The starting design was a 65-residue minibinder modelled against leucine-rich repeat-containing protein 57 from Digenea; the target sequence may represent one domain of that protein. All structures and binding outcomes here came from computed models of the interface, not from measurements.

Target: MGNTIAPRLENAEKTGVLQVSNLKLKKIPEEVKRLRNLRSLDLSYNKIEVIESWISVLKGLKVLNLENNRLKYLPEELYLLTKLESLNVSNNLLVNFINPSAIVNLTELSCLRTVNLSNNYLTEFPVELCISSIPINVIDLSNNKITIIPNAVSSLQAIEINLNQNRVSIISKNISQCERLKVLRLENNCLRLENFPCELLTDSQISLLCVEGNSFQMKDFYNLPGYSQYMERFTAMKKKAC

Starting design: MASSSLSSSDWRRIFRKFLRFDGSERDFEGVDIDSMSLEQAISLFAKRKGYSEDEALVMFAIFAD

In silico complex, binder last:
Amino acid sequence: MGNTIAPRLENAEKTGVLQVSNLKLKKIPEEVKRLRNLRSLDLSYNKIEVIESWISVLKGLKVLNLENNRLKYLPEELYLLTKLESLNVSNNLLVNFINPSAIVNLTELSCLRTVNLSNNYLTEFPVELCISSIPINVIDLSNNKITIIPNAVSSLQAIEINLNQNRVSIISKNISQCERLKVLRLENNCLRLENFPCELLTDSQISLLCVEGNSFQMKDFYNLPGYSQYMERFTAMKKKAC
Amino acid sequence: MASSSLSSSDWRRIFRKFLRFDGSERDFEGVDIDSMSLEQAISLFAKRKGYSEDEALVMFAIFAD
Repeated sequence: MGNTIAPRLENAEKTGVLQVSNLKLKKIPEEVKRLRNLRSLDLSYNKIEVIESWISVLKGLKVLNLENNRLKYLPEELYLLTKLESLNVSNNLLVNFINPSAIVNLTELSCLRTVNLSNNYLTEFPVELCISSIPINVIDLSNNKITIIPNAVSSLQAIEINLNQNRVSIISKNISQCERLKVLRLENNCLRLENFPCELLTDSQISLLCVEGNSFQMKDFYNLPGYSQYMERFTAMKKKAC
Repeated sequence: MASSSLSSSDWRRIFRKFLRFDGSERDFEGVDIDSMSLEQAISLFAKRKGYSEDEALVMFAIFAD
């Protein structure tokens, strides 16, 4: 490590917070290994291509910000960060969430609330996160290349799924089984009315559904079976805000 | 706004938590939320994210519920 980050490392020993953003780093500095009590690590706006396996020594990490780097994969060792609450990997080069040749089980990520994977090159929904023990509140998948919302989504605990600016053409009806799902954003995708699962409208808890910019006119969407039932949920939630 | 348990001081704390929940903290960098009404804060959130005001209101209501 040629940079003089020693004052930041010394301060982080006391606070548990390390900010090393915008430093043209190509990898996480090895000096970070010694920060065993680190709770928040901001590596945003660097040139990091690889997260090395030693990341797992940061057992207390709650917030990991990797926004605007050059990551193509997340390493399987992230499953060991069982205190992680917030993971931001937006604006990277991810094609898959986890390397598809790795077998990983994320059931122990029992504190994970927020996942930002926006502005990557994901072609598949990250089914590794579709586990009932992972208490995700918000998953941002906007501006990717995802084509399908798969059957596995029923186990995802998200309150909000943002899939705006993807290529979604098929939605599994199992999404109506999501226990906590209230907000589903699908603006600017590849949806057609004949393939839209009306169970989203009739049988789900969704109170905010955003589908503008698909292969239909909104006036025709409003005529789908179950739209009035969805509008009742939207209106009830809006009324609570007043 | 939202529920009767949301006092004016409570709504600002809740709104800052909502921004963290939504991942929108950076969109509000340099904004003086303390000088705003909740309606103004929701309207600004909608504008900066490109949402309708109804969408933004419902999102906040879902979080606050």

The binder made most of its contacts through its fourth helix. There, Leu57, Val58, Ala61 and Ile62 lay against a helical patch formed by the target's Phe234, Met237, Lys238 and Ala241, while the binder's Asp54 and Asp65 formed salt bridges with the target's Lys238 and Lys240. The binder's Tyr51, Glu55 and Met59 reached the target's strands around Arg185 and Leu208. Further along that surface, Phe21 of the binder's first helix rested on the target's Asn137 and Val138, and Arg26 of its second helix hydrogen-bonded to the target's Tyr45.

Each mutant was compared with the parent, meaning the best design up to that point.

## Mutant 1: D22Q

The binder's Asp22, in the first helix, sat near the target's Glu160, another negatively charged residue. With glutamine in its place, the design was expected to be a much stronger binder, and it became the parent.

Gln22 hydrogen-bonded to Glu160. An amide is neutral and can donate a hydrogen bond to a carboxylate, so the substitution probably turned a repulsion into an attraction. Elsewhere, the binder's Arg26 gained a salt bridge with the target's Asp42 and its Glu55 met the target's Cys210, while its Met59 lost contact with the target's Arg185.

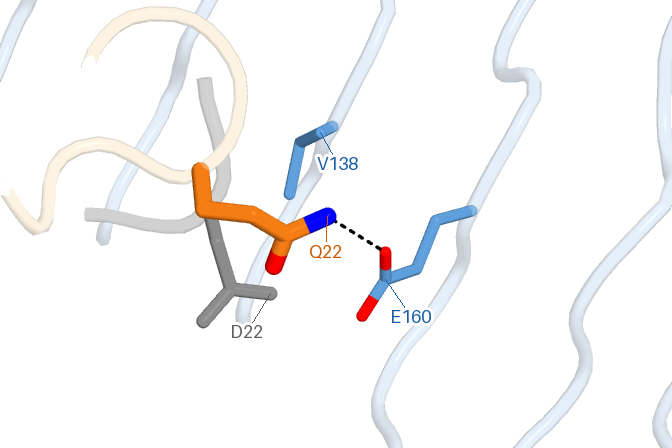
D22Q is shown near the target's Val138 and Glu160, with the old side chain in gray, the new one in orange and target residues in blue. In every panel, a dashed line is a polar contact in that particular model; the text counts only contacts that most of the models share.

## Mutant 2: F21D

In the parent, the ring of the binder's Phe21 lay against the target's Asn137, Val138 and Ile159. Replacing it with aspartate left the ranking essentially unchanged, and the parent was kept.

Asp21 touched the target's Thr114 and hydrogen-bonded to Asn137, which may have offset the lost nonpolar contacts. The contacts recently gained by the binder's Arg26 and Glu55 also disappeared, at no evident net cost.

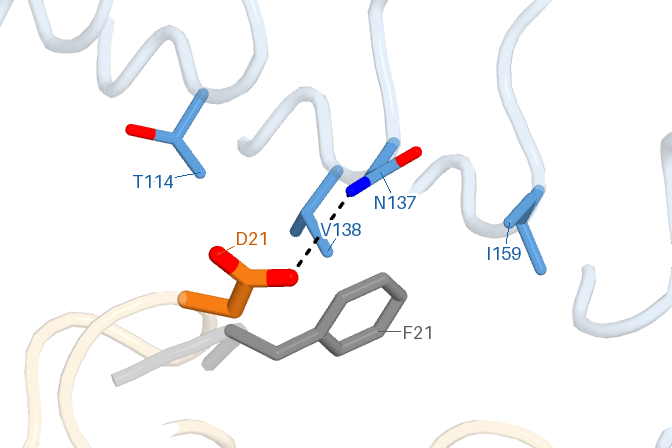
F21D is shown with the target's Thr114, Asn137, Val138 and Ile159.

## Mutant 3: A61G

Ala61, in the binder's fourth helix, set its methyl group against the target's Met237 and Ala241. The glycine mutant scored level with the parent and was not carried forward.

Gly61 only grazed the target's Met237, Lys240 and Ala241. Other contacts were redistributed: the binder's Val58 lost Met237, for instance, while its Asp65 gained it. The methyl group seemed dispensable, perhaps because its neighbours could adjust.

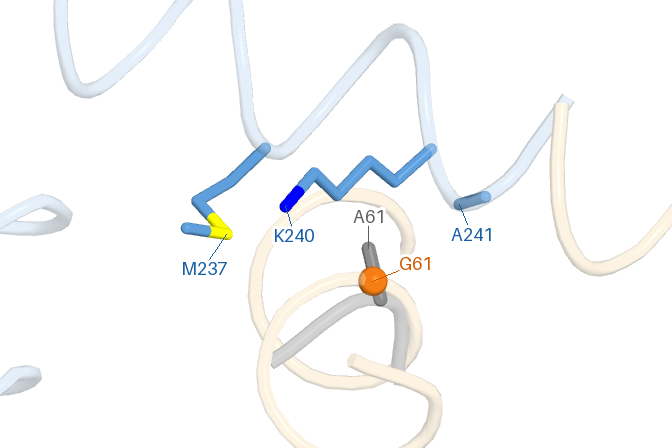
A61G is shown beside the target's Met237, Lys240 and Ala241.

## Mutant 4: A64M

The binder's Ala64, at the end of the fourth helix, had no consistent contact with the target. Methionine there was favored by the calculation, making D22Q/A64M the new parent.

Met64 did not engage the target consistently either, so the contacts did not explain the gain. An indirect effect on the end of the helix was possible, but remained a guess.

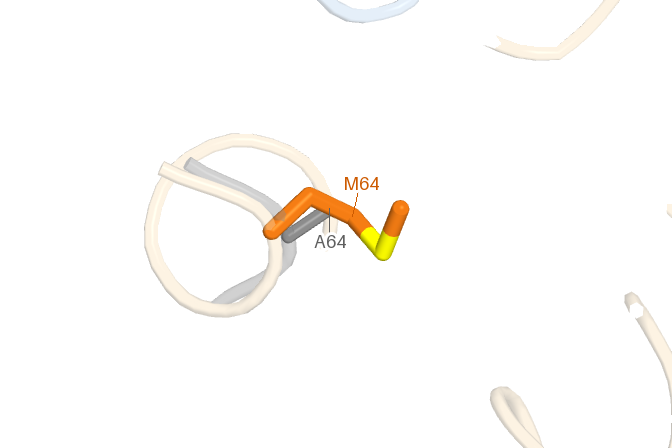
A64M is shown with no target residue close enough to be drawn.

## Mutant 5: S3D

Ser3 lay in the binder's N-terminal loop and formed no lasting interaction with the target. The calculation was indifferent to aspartate here, so the parent stood.

Asp3 likewise found no partner. With nothing to attract or repel, the added charge presumably had little influence on the interface.

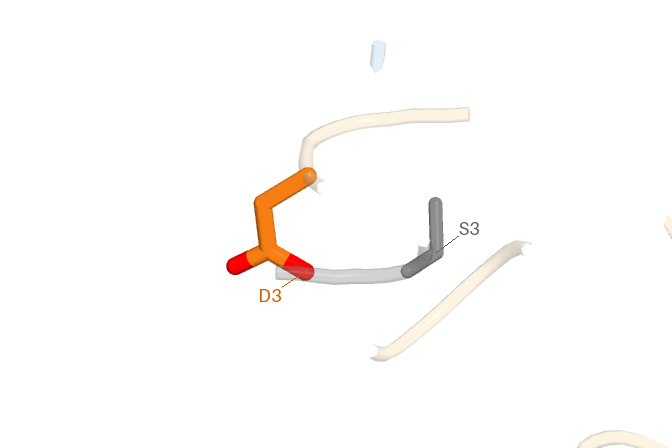
S3D is shown with the old binder laid onto the new pose and no target residue near enough to draw.

## Mutant 6: F21D

Aspartate again replaced the binder's Phe21, now in the parent carrying Met64, where the ring still covered the target's Asn137, Val138 and Ile159. This mutant ranked worse and was dropped.

Asp21 hydrogen-bonded to Asn137 but lacked the Thr114 contact seen earlier. The hydrogen bond alone may have been too little to replace the ring. Since the same substitution had been neutral in the previous parent, its cost appeared to depend on the background or on small differences between models.

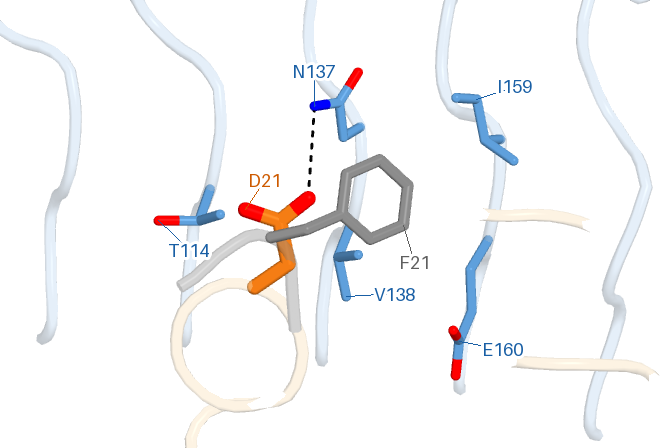
F21D is shown among the target's Thr114, Asn137, Val138, Ile159 and Glu160.

## Mutant 7: I62A

The binder's Ile62 reached from the fourth helix to both Lys182 and Met237 of the target. Shortening it to alanine was predicted to destabilize the complex severely, and the parent was retained.

Ala62 still touched Lys182 but no longer reached Met237. New contacts nearby, including a salt bridge from the binder's Asp65 to Lys182, did not make up the difference. The branched nonpolar side chain probably filled a space between the target's loop and helix that a methyl group could not.

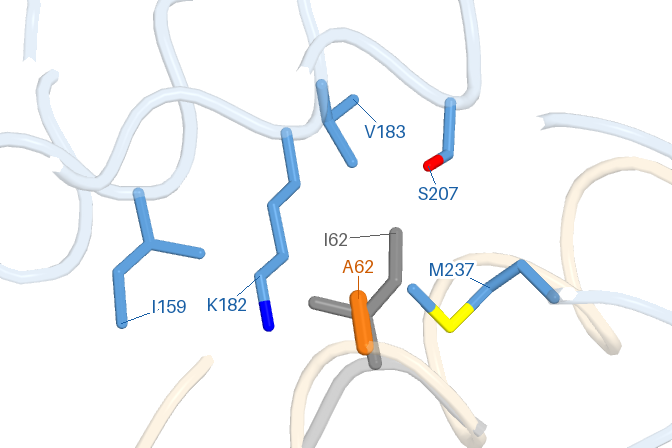
I62A is shown with the target's Ile159, Lys182, Val183, Ser207 and Met237.

## Mutant 8: F21Y

This substitution added a hydroxyl to the binder's Phe21, the ring resting on the target's Asn137, Val138 and Ile159. The mutant scored neither clearly above nor below the parent, which stayed in place.

Tyr21 kept Asn137 and Val138, gave up Ile159, and lay against the target's Glu160. It hydrogen-bonded to that glutamate and made a backbone hydrogen bond with the target's Thr114. These bonds brought no net advantage, possibly because polar groups must give up bonds to water to form them.

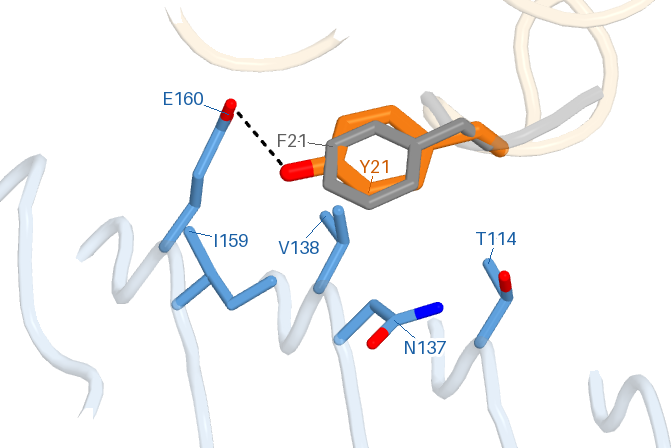
F21Y is shown against the target's Thr114, Asn137, Val138, Ile159 and Glu160.

## Mutant 9: A61P

Proline took the place of the binder's Ala61, which faced the target's Met237 and Ala241. The calculation strongly disfavored this mutant, and it was discarded.

Pro61 touched both residues and the target's Lys240, but the binder settled into a different position. Proline lacks the backbone hydrogen needed for helical hydrogen bonding, and its ring crowds the preceding turn. Because glycine had been tolerated, distortion of the helix was a likelier cause than loss of alanine itself.

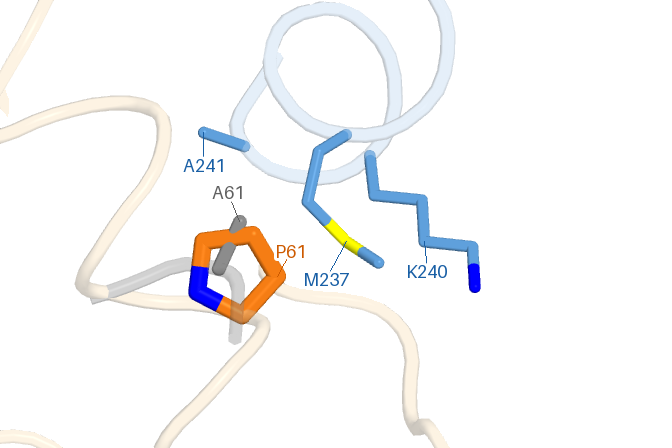
A61P is shown next to the target's Met237, Lys240 and Ala241.

## Mutant 10: D54L

Asp54, early in the binder's fourth helix, lay along the target's Lys238 and formed a salt bridge with it. Leucine produced no appreciable change in predicted binding and was not adopted.

Leu54 contacted Lys238 and also the target's Phe234, while the binder's Asp65 picked up Met237. Nonpolar contact with the ring and the lysine's hydrocarbon stem plausibly compensated for the lost charge pair.

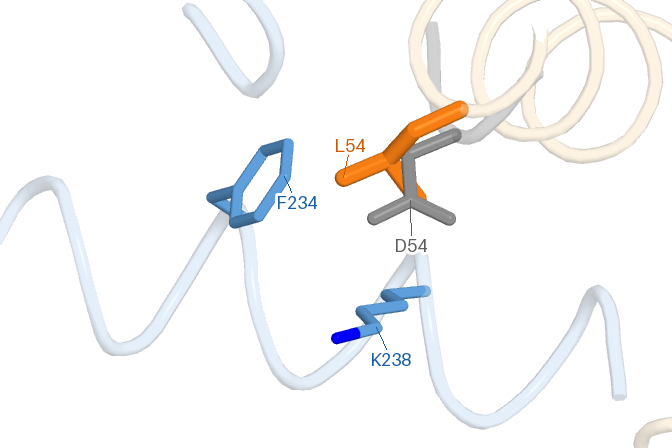
D54L is shown with the target's Phe234 and Lys238.

## Mutant 11: A2F

Ala2, in the binder's N-terminal loop, had no regular partner on the target. With phenylalanine there, the design ranked alongside the parent without displacing it.

Phe2 did reach the target's Ala241. A peripheral contact from a presumably flexible tail may simply have been worth little.

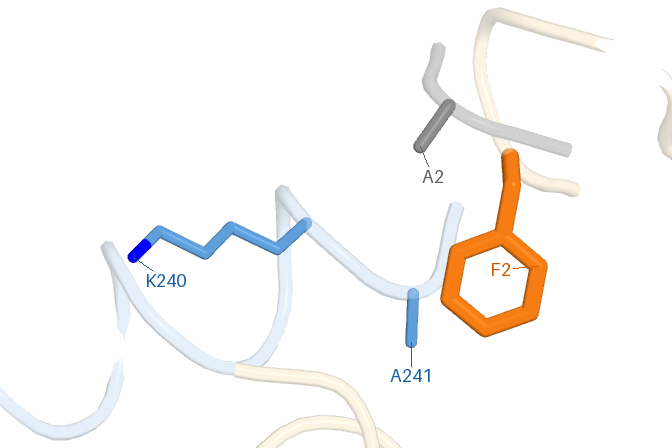
A2F is shown near the target's Lys240 and Ala241, with the old binder laid onto the new pose.

## Mutant 12: Y51R

The binder's Tyr51, in the loop before the fourth helix, leaned against the target's Arg185. The arginine mutant scored far below the parent and was set aside.

Arg51 formed a salt bridge with the target's Glu187, but also brought its positive charge near Arg185. Although the binder's Met59 regained contact with Arg185, the repulsion and the loss of the aromatic ring probably outweighed these gains.

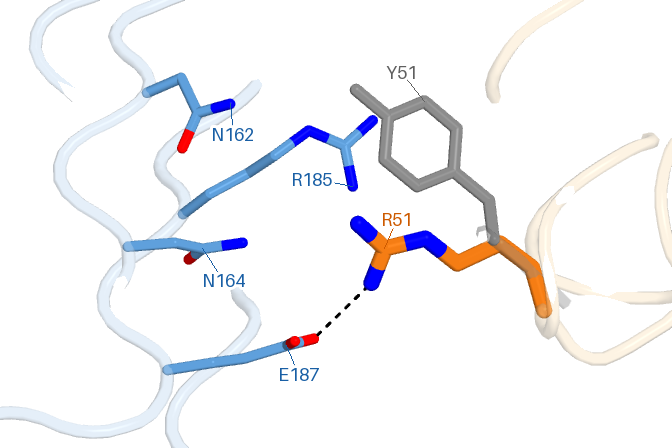
Y51R is shown with the target's Asn162, Asn164, Arg185 and Glu187.

## Mutant 13: M59Y

Met59, in the binder's fourth helix, rested on the target's Leu208. With tyrosine at this position, the design was expected to be a much weaker binder, so methionine stayed.

Locally, Tyr59 looked well connected: it touched the target's Glu160, Val183, Arg185 and Leu208, and hydrogen-bonded to Glu160 and Arg185. However, the binder's Gln22 lost its hydrogen bond to Glu160, and its Phe21 lost the target's Val138. The rigid ring may have competed for Glu160 and dislodged the first helix's contacts.

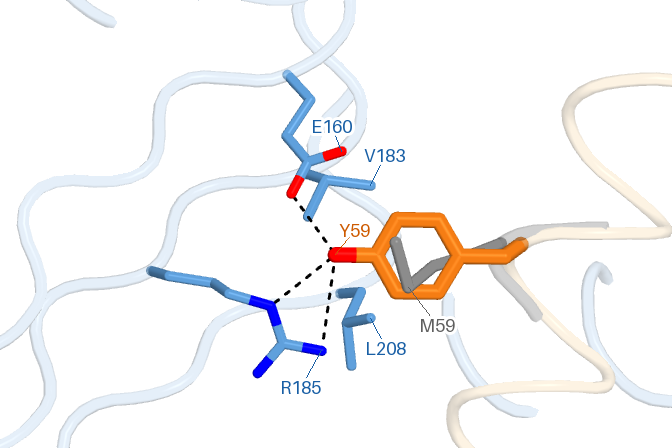
M59Y is shown among the target's Glu160, Val183, Arg185 and Leu208.

## Mutant 14: R20E

The binder's Arg20, in the first helix, only brushed the target's Thr114. Reversing its charge with glutamate was predicted neither to stabilize nor to destabilize the complex, and the parent remained.

Glu20 made the same marginal contact, suggesting that this position was too peripheral for its charge to matter.

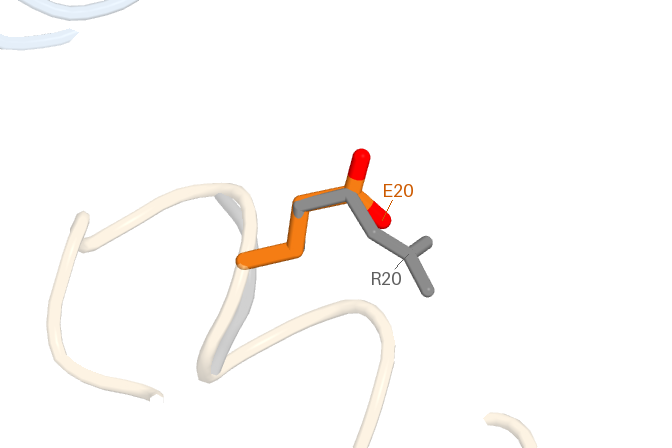
R20E is shown with no target residue within drawing range.

## Mutant 15: F21M

Methionine replaced the binder's Phe21, exchanging the ring on the target's Asn137, Val138 and Ile159 for a flexible nonpolar chain. The mutant was disfavored by the calculation and went no further.

Met21 kept Asn137 and Val138 but missed Ile159. Tyrosine had also lost Ile159 without penalty, though it gained other contacts. In this parent, a broad aromatic face seemed to suit the site better than nonpolar character alone.

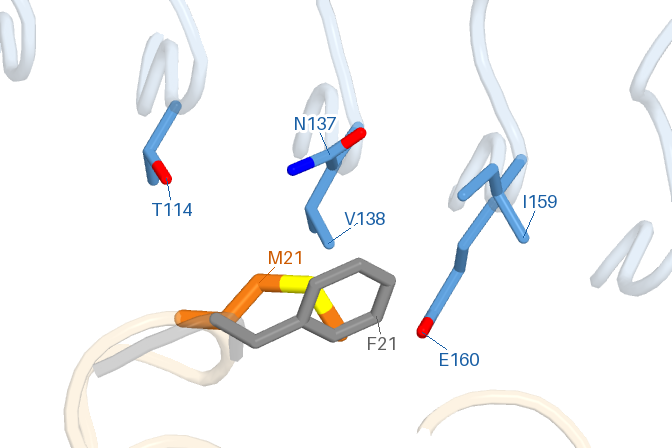
F21M is shown beside the target's Thr114, Asn137, Val138, Ile159 and Glu160.

## Mutant 16: D27S

Asp27, in the binder's second helix, made no persistent contact with the target. The serine mutant ranked on a par with the parent and was not kept.

Ser27 also stayed clear of the interface, which probably explained why removing the charge mattered so little.

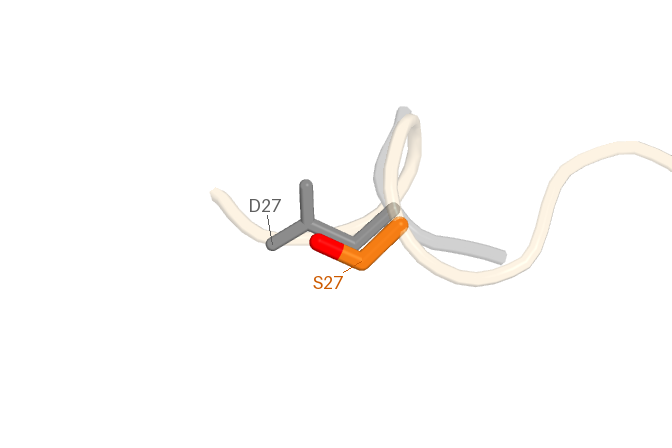
D27S is shown without target residues, none being close enough to draw.

## Mutant 17: D54Y

Tyrosine was substituted for the binder's Asp54, the salt-bridge partner of the target's Lys238. This was predicted to destabilize the complex, so aspartate was retained.

Tyr54 lay against Lys238 and hydrogen-bonded to it, but did not make leucine's contact with the target's Phe234. It appeared to give up the salt bridge without comparable nonpolar compensation.

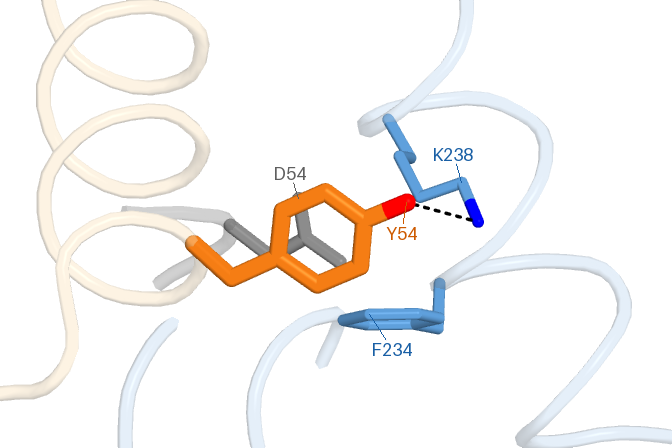
D54Y is shown near the target's Phe234 and Lys238.

## What the predictions favored

The best design overall was D22Q/A64M. It ranked far better than the starting design, and its interface was predicted with confidence.

Final design: MASSSLSSSDWRRIFRKFLRFQGSERDFEGVDIDSMSLEQAISLFAKRKGYSEDEALVMFAIFMD

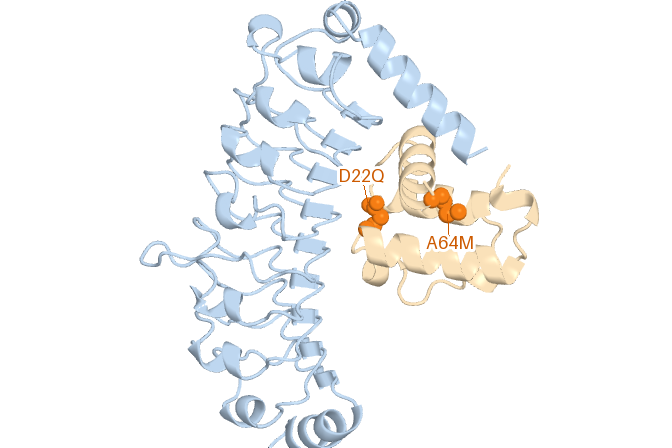
The whole final complex is shown with the target in pale blue, the binder in pale orange and the side chains that differ from the start as orange spheres.

The predictions favored an undistorted fourth helix against the target's Phe234, Met237, Lys238 and Ala241, with a substantial nonpolar side chain such as Ile62 spanning the target's Lys182 and Met237. The binder's Leu57 and Val58 belonged to this face but were never varied. Binder position 61 accepted alanine or glycine, and position 54 accepted aspartate or leucine, but not tyrosine.

Along the target's strands, the calculation preferred neutral, hydrogen-bonding Gln22 opposite Glu160, aromatic Tyr51 beside Arg185, and flexible Met59 on Leu208. Phenylalanine or tyrosine was the most dependable choice at binder position 21, over the target's Asn137 and Val138. Met64 was favored for reasons the contacts did not reveal, while the substitutions tried at binder positions 2, 3, 20 and 27 made little difference.

The models argued against placing an acid at binder position 22 or a positive charge at 51, putting proline at 61, shrinking 62, or fitting a tyrosine ring into 59. Extra hydrogen bonds and salt bridges did not reliably improve predicted binding, particularly when they came with a nearby repulsion or the loss of existing contacts.